# Fitting a nanobody to a HigA antidote protein

A glutamate on one helix of the target meets a leucine, a tyrosine and an arginine of the starting nanobody, with nonpolar patches and other acidic side chains nearby. The target is a bacterial addiction module antidote protein of the HigA family.

Target sequence: MTDKIMPPVHPGEILKEEFLEPFGITPNKLAVRIGVPSQRIYEILAGKRSISLDTALRLAKFFGTSHTLWLGLQADYEYQLAEDQGLVEHITAQVCPLEAAR

Starting nanobody: DVQLQASGGGSVQAGGSLRLSCVASQNISSFYLLGWYRQVPGSQRERVALIVRGDADYAGSVEGRFTISRDNAKNSIYLQMNNLKPEDSAVYYCRARSRGTYWGQGTQVTVSS

Backbone model:
Amino acid sequence: MTDKIMPPVHPGEILKEEFLEPFGITPNKLAVRIGVPSQRIYEILAGKRSISLDTALRLAKFFGTSHTLWLGLQADYEYQLAEDQGLVEHITAQVCPLEAAR
Amino acid sequence: DVQLQASGGGSVQAGGSLRLSCVASQNISSFYLLGWYRQVPGSQRERVALIVRGDADYAGSVEGRFTISRDNAKNSIYLQMNNLKPEDSAVYYCRARSRGTYWGQGTQVTVSS
């Protein structure tokens, strides 16, 4: 079991630390520049809101990344959270693989 | 606790090439962010190149000249730097990120005009 002291990394943390802070971009400036309500940005940065496709497309355009960078970070976060909560183990015990189910 | 060991820096003439390497102490497939940053004295570290879930992302100043890659079997990430310019001179740091964030010790790149 890996060390559970540290929670999974929310994509908002990546946005803050790798994309906003190094360039001095405030959450309000980002919201204006990508055309979304500032509350959406603050909630993403606080880890309280997922990155939707709409947000991923806007971030990708603004920062020059792919949209799959943002969606993938969100999916990875959700998987690791599910792992920590025991959901992955539960589902693995419940669902038989197609090969084994033949 | 992951350790990253960066190497491959050196001095080259403008237009030359270098390949930086960074070896991790554990399997790099467990990290969602792998990358290279650089820093000149008195400035903040700046992003040079990232791999996030297989997508490569480059700073505009290096796009087309630098290529980031990884070799999961060797637990290594690389930065191939072509057509180097004097403004590329910096200490280059590799980075890996999962639930924690890890930095290499840096390797100096010096490009003479």

All structures and effects here are computed predictions, and none is confirmed by experiment. Each variant is compared with the parent sequence, meaning the best design so far. Substitutions are always in the nanobody, which is numbered sequentially, without an antibody scheme.

## CDR2 and CDR3

Problem: Is the valine 52 to isoleucine variant a stronger binder?

Solution: Yes, it is predicted to be stronger, and it becomes the parent sequence. In CDR2, Val52 rests against target Leu69 and Leu73. Isoleucine keeps both contacts and also reaches target Phe19, so its extra carbon probably fills this nonpolar patch better, although neighbouring contacts shift too.

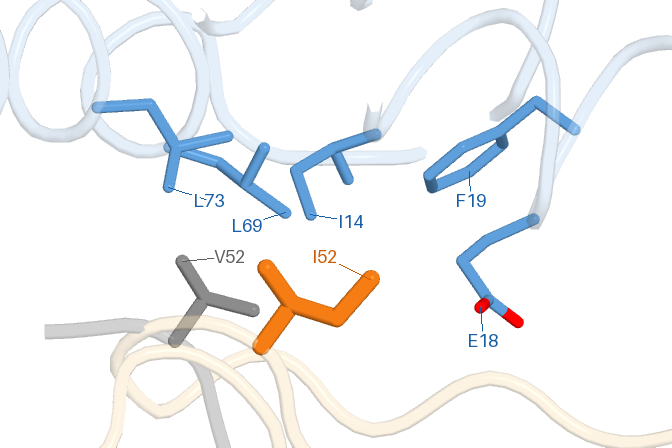
Valine 52 (gray) to isoleucine (orange), with target residues including Phe19, Leu69 and Leu73 in blue. Throughout, dashed lines are the polar contacts of just the one model drawn; only those that persist from model to model count as bonds in the text.

Problem: The aspartate 55 to glutamate variant and the parent sequence bind about equally. True or false?

Solution: False; the variant is predicted to bind better and is carried forward. Both CDR2 residues hydrogen-bond to the backbone and side chain of target Ser66 and touch Leu69. Glutamate also packs against Ser66, suggesting that the same charge fits more comfortably on a longer arm.

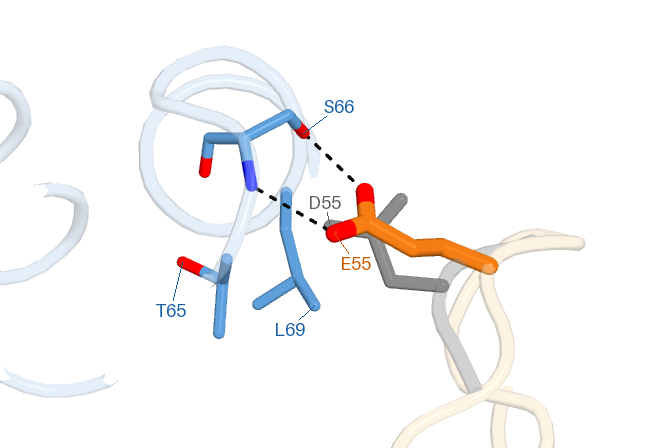
Aspartate 55 to glutamate, with target Thr65, Ser66 and Leu69.

Problem: My colleague thinks the serine 98 to threonine variant binds more poorly. Is that so?

Solution: No, predicted binding is comparable, and serine stays. Either residue at this CDR3 position only grazes target Val9. Binder Tyr32 gains a hydrogen bond to the Val9 backbone, without evident benefit.

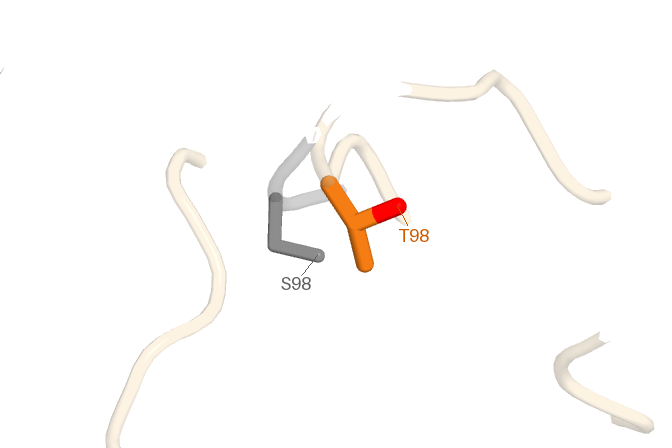
Serine 98 to threonine, with no target residue near enough to draw.

Problem: Is combining leucine 50 to phenylalanine, glutamate 55 to glycine and glycine 100 to serine harmful or helpful?

Solution: Very harmful, by prediction, so none is kept. In CDR2, position 50 trades target Glu18 for Phe19, while Gly55 gives up the contacts with target Ser66 and Leu69. In CDR3, position 100 still only brushes target Met6. Losing the Ser66 hydrogen bonds is a plausible cause, but the three effects cannot be separated.

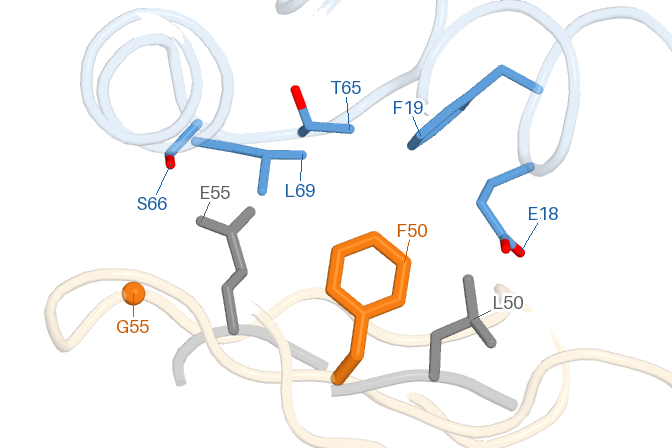
Glutamate 55 to glycine and leucine 50 to phenylalanine, with target Glu18, Phe19, Ser66 and Leu69.

Problem: Serine 98 to leucine would impair recognition of the target. True?

Solution: Not true; modelled recognition stays steady, and the parent sequence stands. Even this larger, nonpolar side chain makes only glancing contact with target Val9.

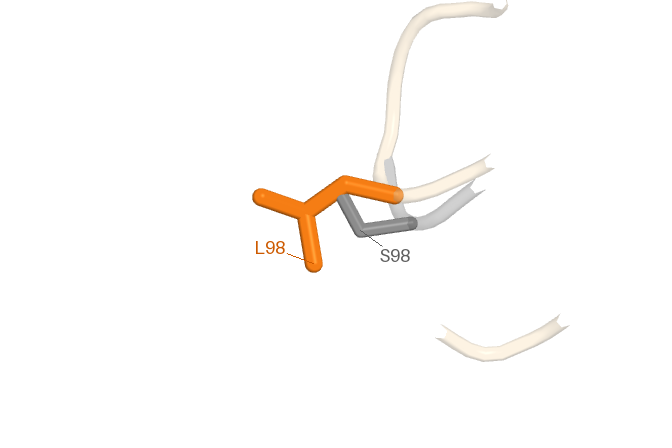
Serine 98 to leucine, with no target residue close enough to show.

Problem: Is the threonine 101 to isoleucine variant a stronger binder?

Solution: No, it is expected to bind about as well and is set aside. Thr101 in CDR3 has no stable target contact, and isoleucine scarcely reaches target Glu17, so the position seems peripheral.

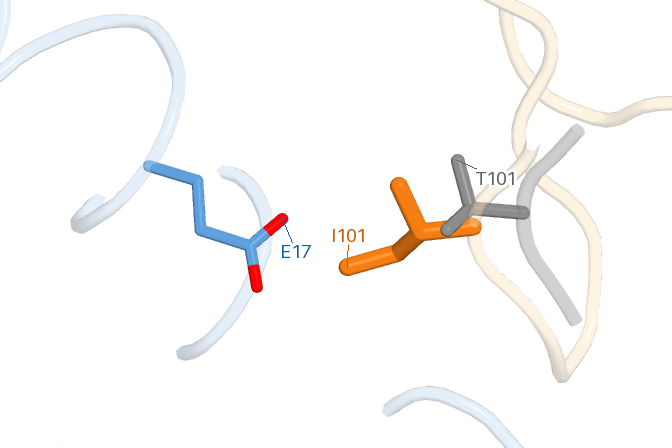
Threonine 101 to isoleucine, with target Glu17.

Problem: The isoleucine 52 to glutamine variant and the parent sequence bind about equally. True or false?

Solution: True, as predicted, and isoleucine stays. Glutamine leaves target Phe19 and Leu69, keeps Leu73, and hydrogen-bonds to Asp76 and the Gly72 backbone. Binder Arg53 meanwhile loses its packing against target Gly72 and Leu73. The new polar bonds may offset the lost nonpolar contacts.

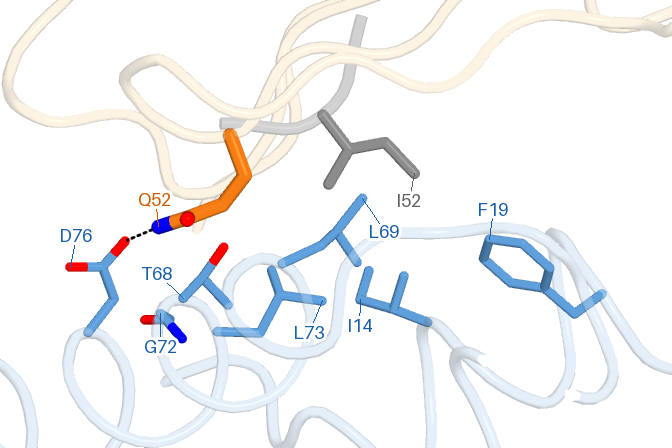
Isoleucine 52 to glutamine, with target Phe19, Leu69, Gly72, Leu73 and Asp76.

## The CDR3 arginines and their neighbours

Problem: Is it true, as my colleague thinks, that the arginine 99 to methionine variant binds more poorly?

Solution: Yes, predicted binding is far poorer, and arginine stays. Arg99 forms a salt bridge with target Asp84, hydrogen-bonds to the Met6 backbone and lies against Met6 and Pro8. The variant cannot be placed reliably, so its contacts are unknown. Methionine lacks arginine's charge and side-chain hydrogen-bond donors, which probably explains the loss.

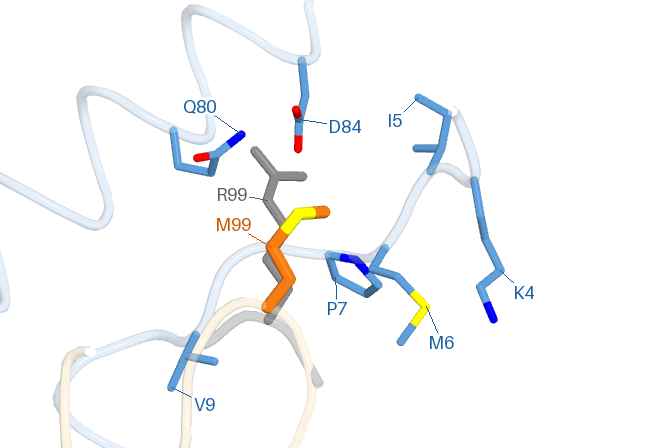
Arginine 99 to methionine, with target Met6, Pro7, Gln80 and Asp84.

Problem: Is arginine 97 to leucine harmful or helpful?

Solution: Harmful, the prediction suggests, and it is dropped. Arg97 forms salt bridges with target Glu13 and Glu17 and leans on Glu13 and Ile14. Leucine touches target Val9 and Ile14, but this packing apparently cannot replace the paired charges.

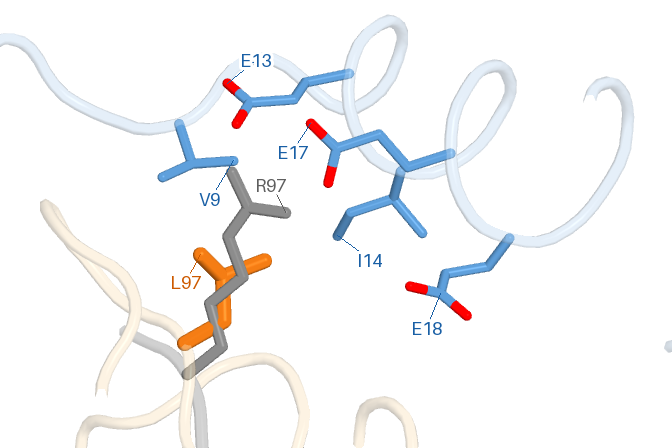
Arginine 97 to leucine, with target Val9, Glu13, Ile14 and Glu17.

Problem: Together, leucine 33 to isoleucine, leucine 50 to asparagine and arginine 97 to methionine would impair recognition. True?

Solution: True, modelled recognition is impaired, and the parent sequence stands. Ile33 in CDR1 adds contact with target Ile14, and Asn50 replaces packing against target Glu18 with a hydrogen bond. Met97 touches target Val9 and Glu13 but forfeits the salt bridges. That loss echoes Leu97, though no substitution is isolated here.

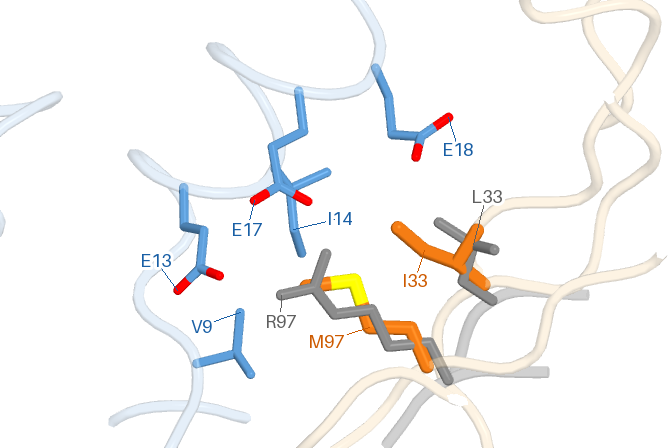
Arginine 97 to methionine and leucine 33 to isoleucine, with target Val9, Glu13, Ile14, Glu17 and Glu18.

Problem: Is the serine 98 to glycine variant a stronger binder?

Solution: No, it is computed to bind about as well, so serine remains. Contact with target Val9 stays marginal. Removing this side chain seems to matter as little as enlarging it.

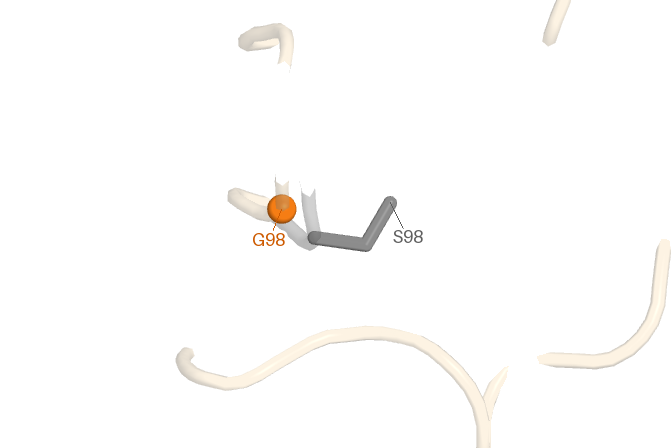
Serine 98 to glycine, with no target residue within drawing range.

Problem: The arginine 97 to tyrosine variant and the parent sequence bind about equally. True or false?

Solution: False; the variant is predicted to bind worse and is discarded. Tyrosine lies against target Val9, Glu13 and Ile14 and hydrogen-bonds to Glu13. A neutral donor appears to be an inadequate replacement for the salt bridges to Glu13 and Glu17.

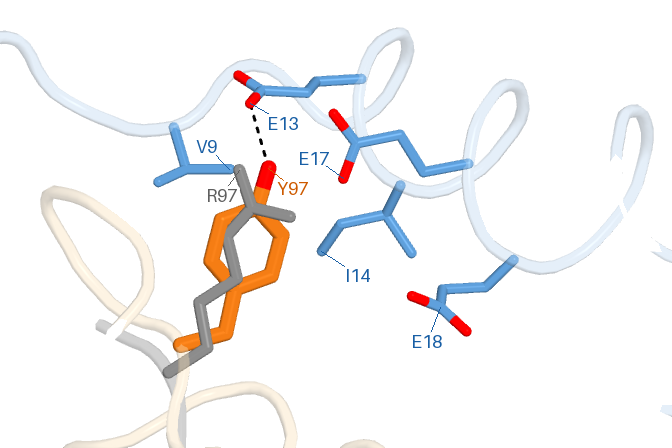
Arginine 97 to tyrosine, with target Val9, Glu13, Ile14 and Glu17.

Problem: My colleague expects the glycine 100 to asparagine variant to bind more poorly. Do you agree?

Solution: No, predicted binding is comparable, and the parent sequence is unchanged. Asparagine packs against target Met6, which glycine hardly reaches, but the added contact brings no clear gain.

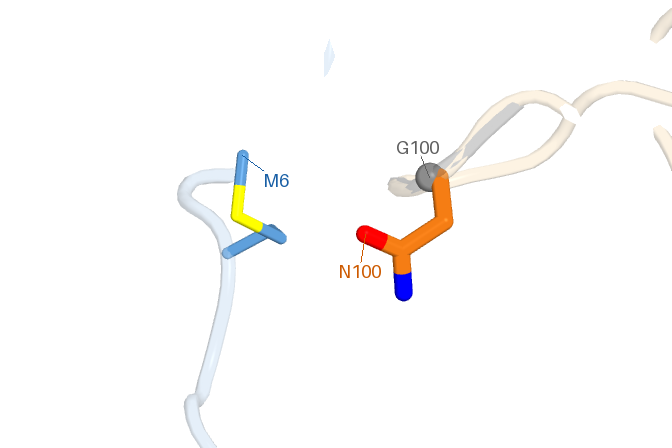
Glycine 100 to asparagine, with target Met6.

## Across the three binding loops

Problem: Is combining aspartate 57 to asparagine, arginine 95 to lysine and glycine 100 to leucine harmful or helpful?

Solution: Helpful, by prediction, and all three enter the parent sequence. Asn57 in CDR2 skims target Phe19, Phe63 and Thr65 as aspartate does, and now Gly64 too, while removing a negative charge near an acidic site. Lys95 in CDR3 keeps the salt bridge to target Glu18 but loses the one to Glu17. Leu100 settles against target Met6, a suitable nonpolar partner. Any of these substitutions could contribute.

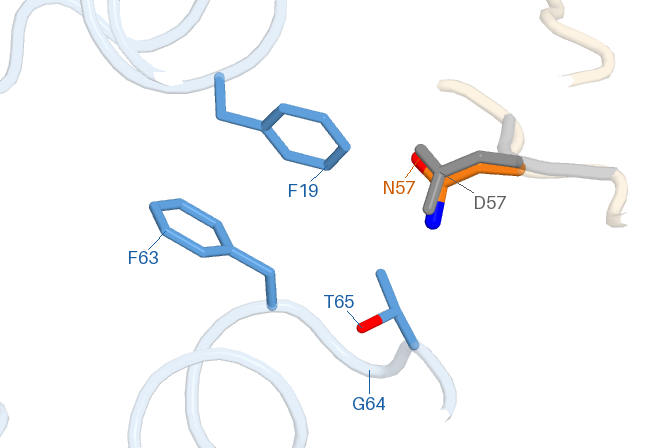
Aspartate 57 to asparagine, with target Phe19, Phe63, Gly64 and Thr65.

Problem: Together, isoleucine 52 to valine, glutamate 55 to lysine and arginine 97 to asparagine would impair recognition. True?

Solution: True, predicted recognition is severely impaired, and none is kept. No dependable arrangement of the complex emerges, so only the old contacts offer clues. The substitutions shorten the side chain reaching target Phe19, reverse the charge beside Ser66, and remove the charge paired with Glu13 and Glu17. Each may hurt, in unknown proportion.

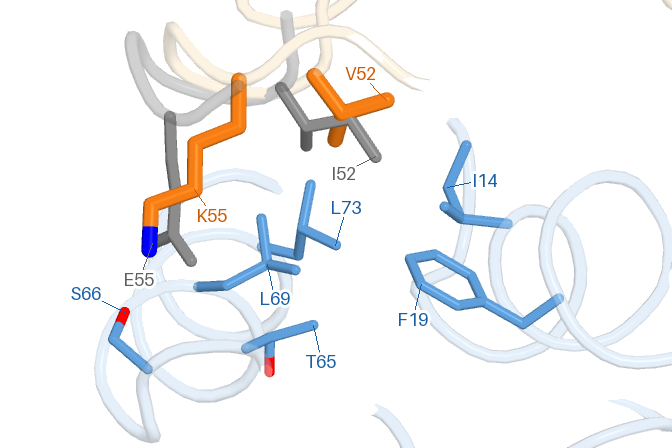
Isoleucine 52 to valine and glutamate 55 to lysine, with target Phe19, Ser66, Leu69 and Leu73.

Problem: Is the tyrosine 32 to leucine variant a stronger binder?

Solution: Yes, it is predicted to be stronger and is adopted. Both CDR1 residues rest on target Val9, Ile14 and Leu73, so the contacts alone do not explain the gain. A smaller, wholly nonpolar side chain may suit this aliphatic patch better.

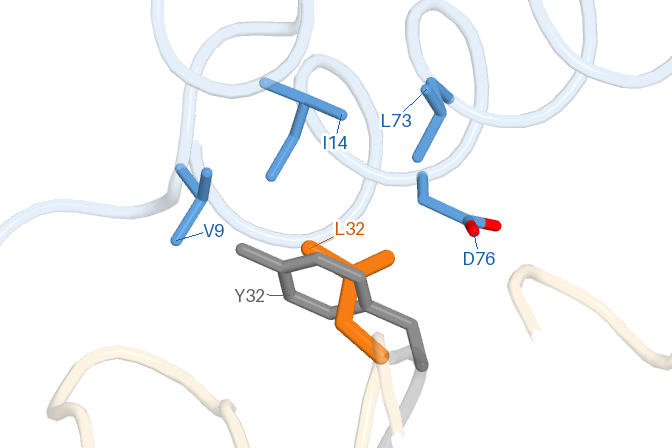
Tyrosine 32 to leucine, with target Val9, Ile14, Leu73 and Asp76.

## The whole interface

The Leu32 variant is the best design overall, predicted to be far better than the start, with a confidently modelled interface. It also carries Ile52, Glu55, Asn57, Lys95 and Leu100.

Final nanobody: DVQLQASGGGSVQAGGSLRLSCVASQNISSFLLLGWYRQVPGSQRERVALIIRGEANYAGSVEGRFTISRDNAKNSIYLQMNNLKPEDSAVYYCKARSRLTYWGQGTQVTVSS

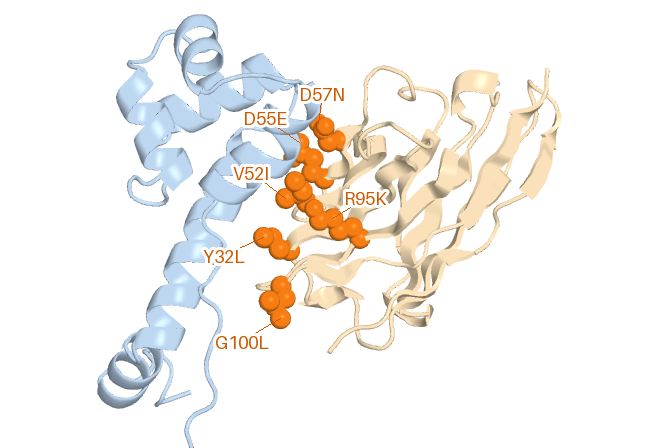
The final complex, with the target pale blue, the binder pale orange and side chains that differ from the start as orange spheres.

The predictions favor positive side chains facing the target's acidic ones: binder Arg97 at Glu13 and Glu17, Arg99 at Asp84, and lysine or arginine 95 at Glu18. Binder Arg53 pairs with target Asp76, and binder Tyr37 hydrogen-bonds to target Glu18, though neither is varied.

They also favor leucine at binder position 32, against target Val9, Ile14 and Leu73, and isoleucine at 52, against Phe19, Leu69 and Leu73. Glutamine does about as well at 52 through different contacts. At 55, glutamate is preferred for meeting target Ser66. Binder positions 98 and 101 tolerate the substitutions tried without gain, while Asn57, Lys95 and Leu100 are supported only as a group.

Above all, the predictions argue against replacing Arg97 or Arg99 with neutral side chains. Glycine or lysine at 55 also looks risky, though that evidence comes only from combined substitutions.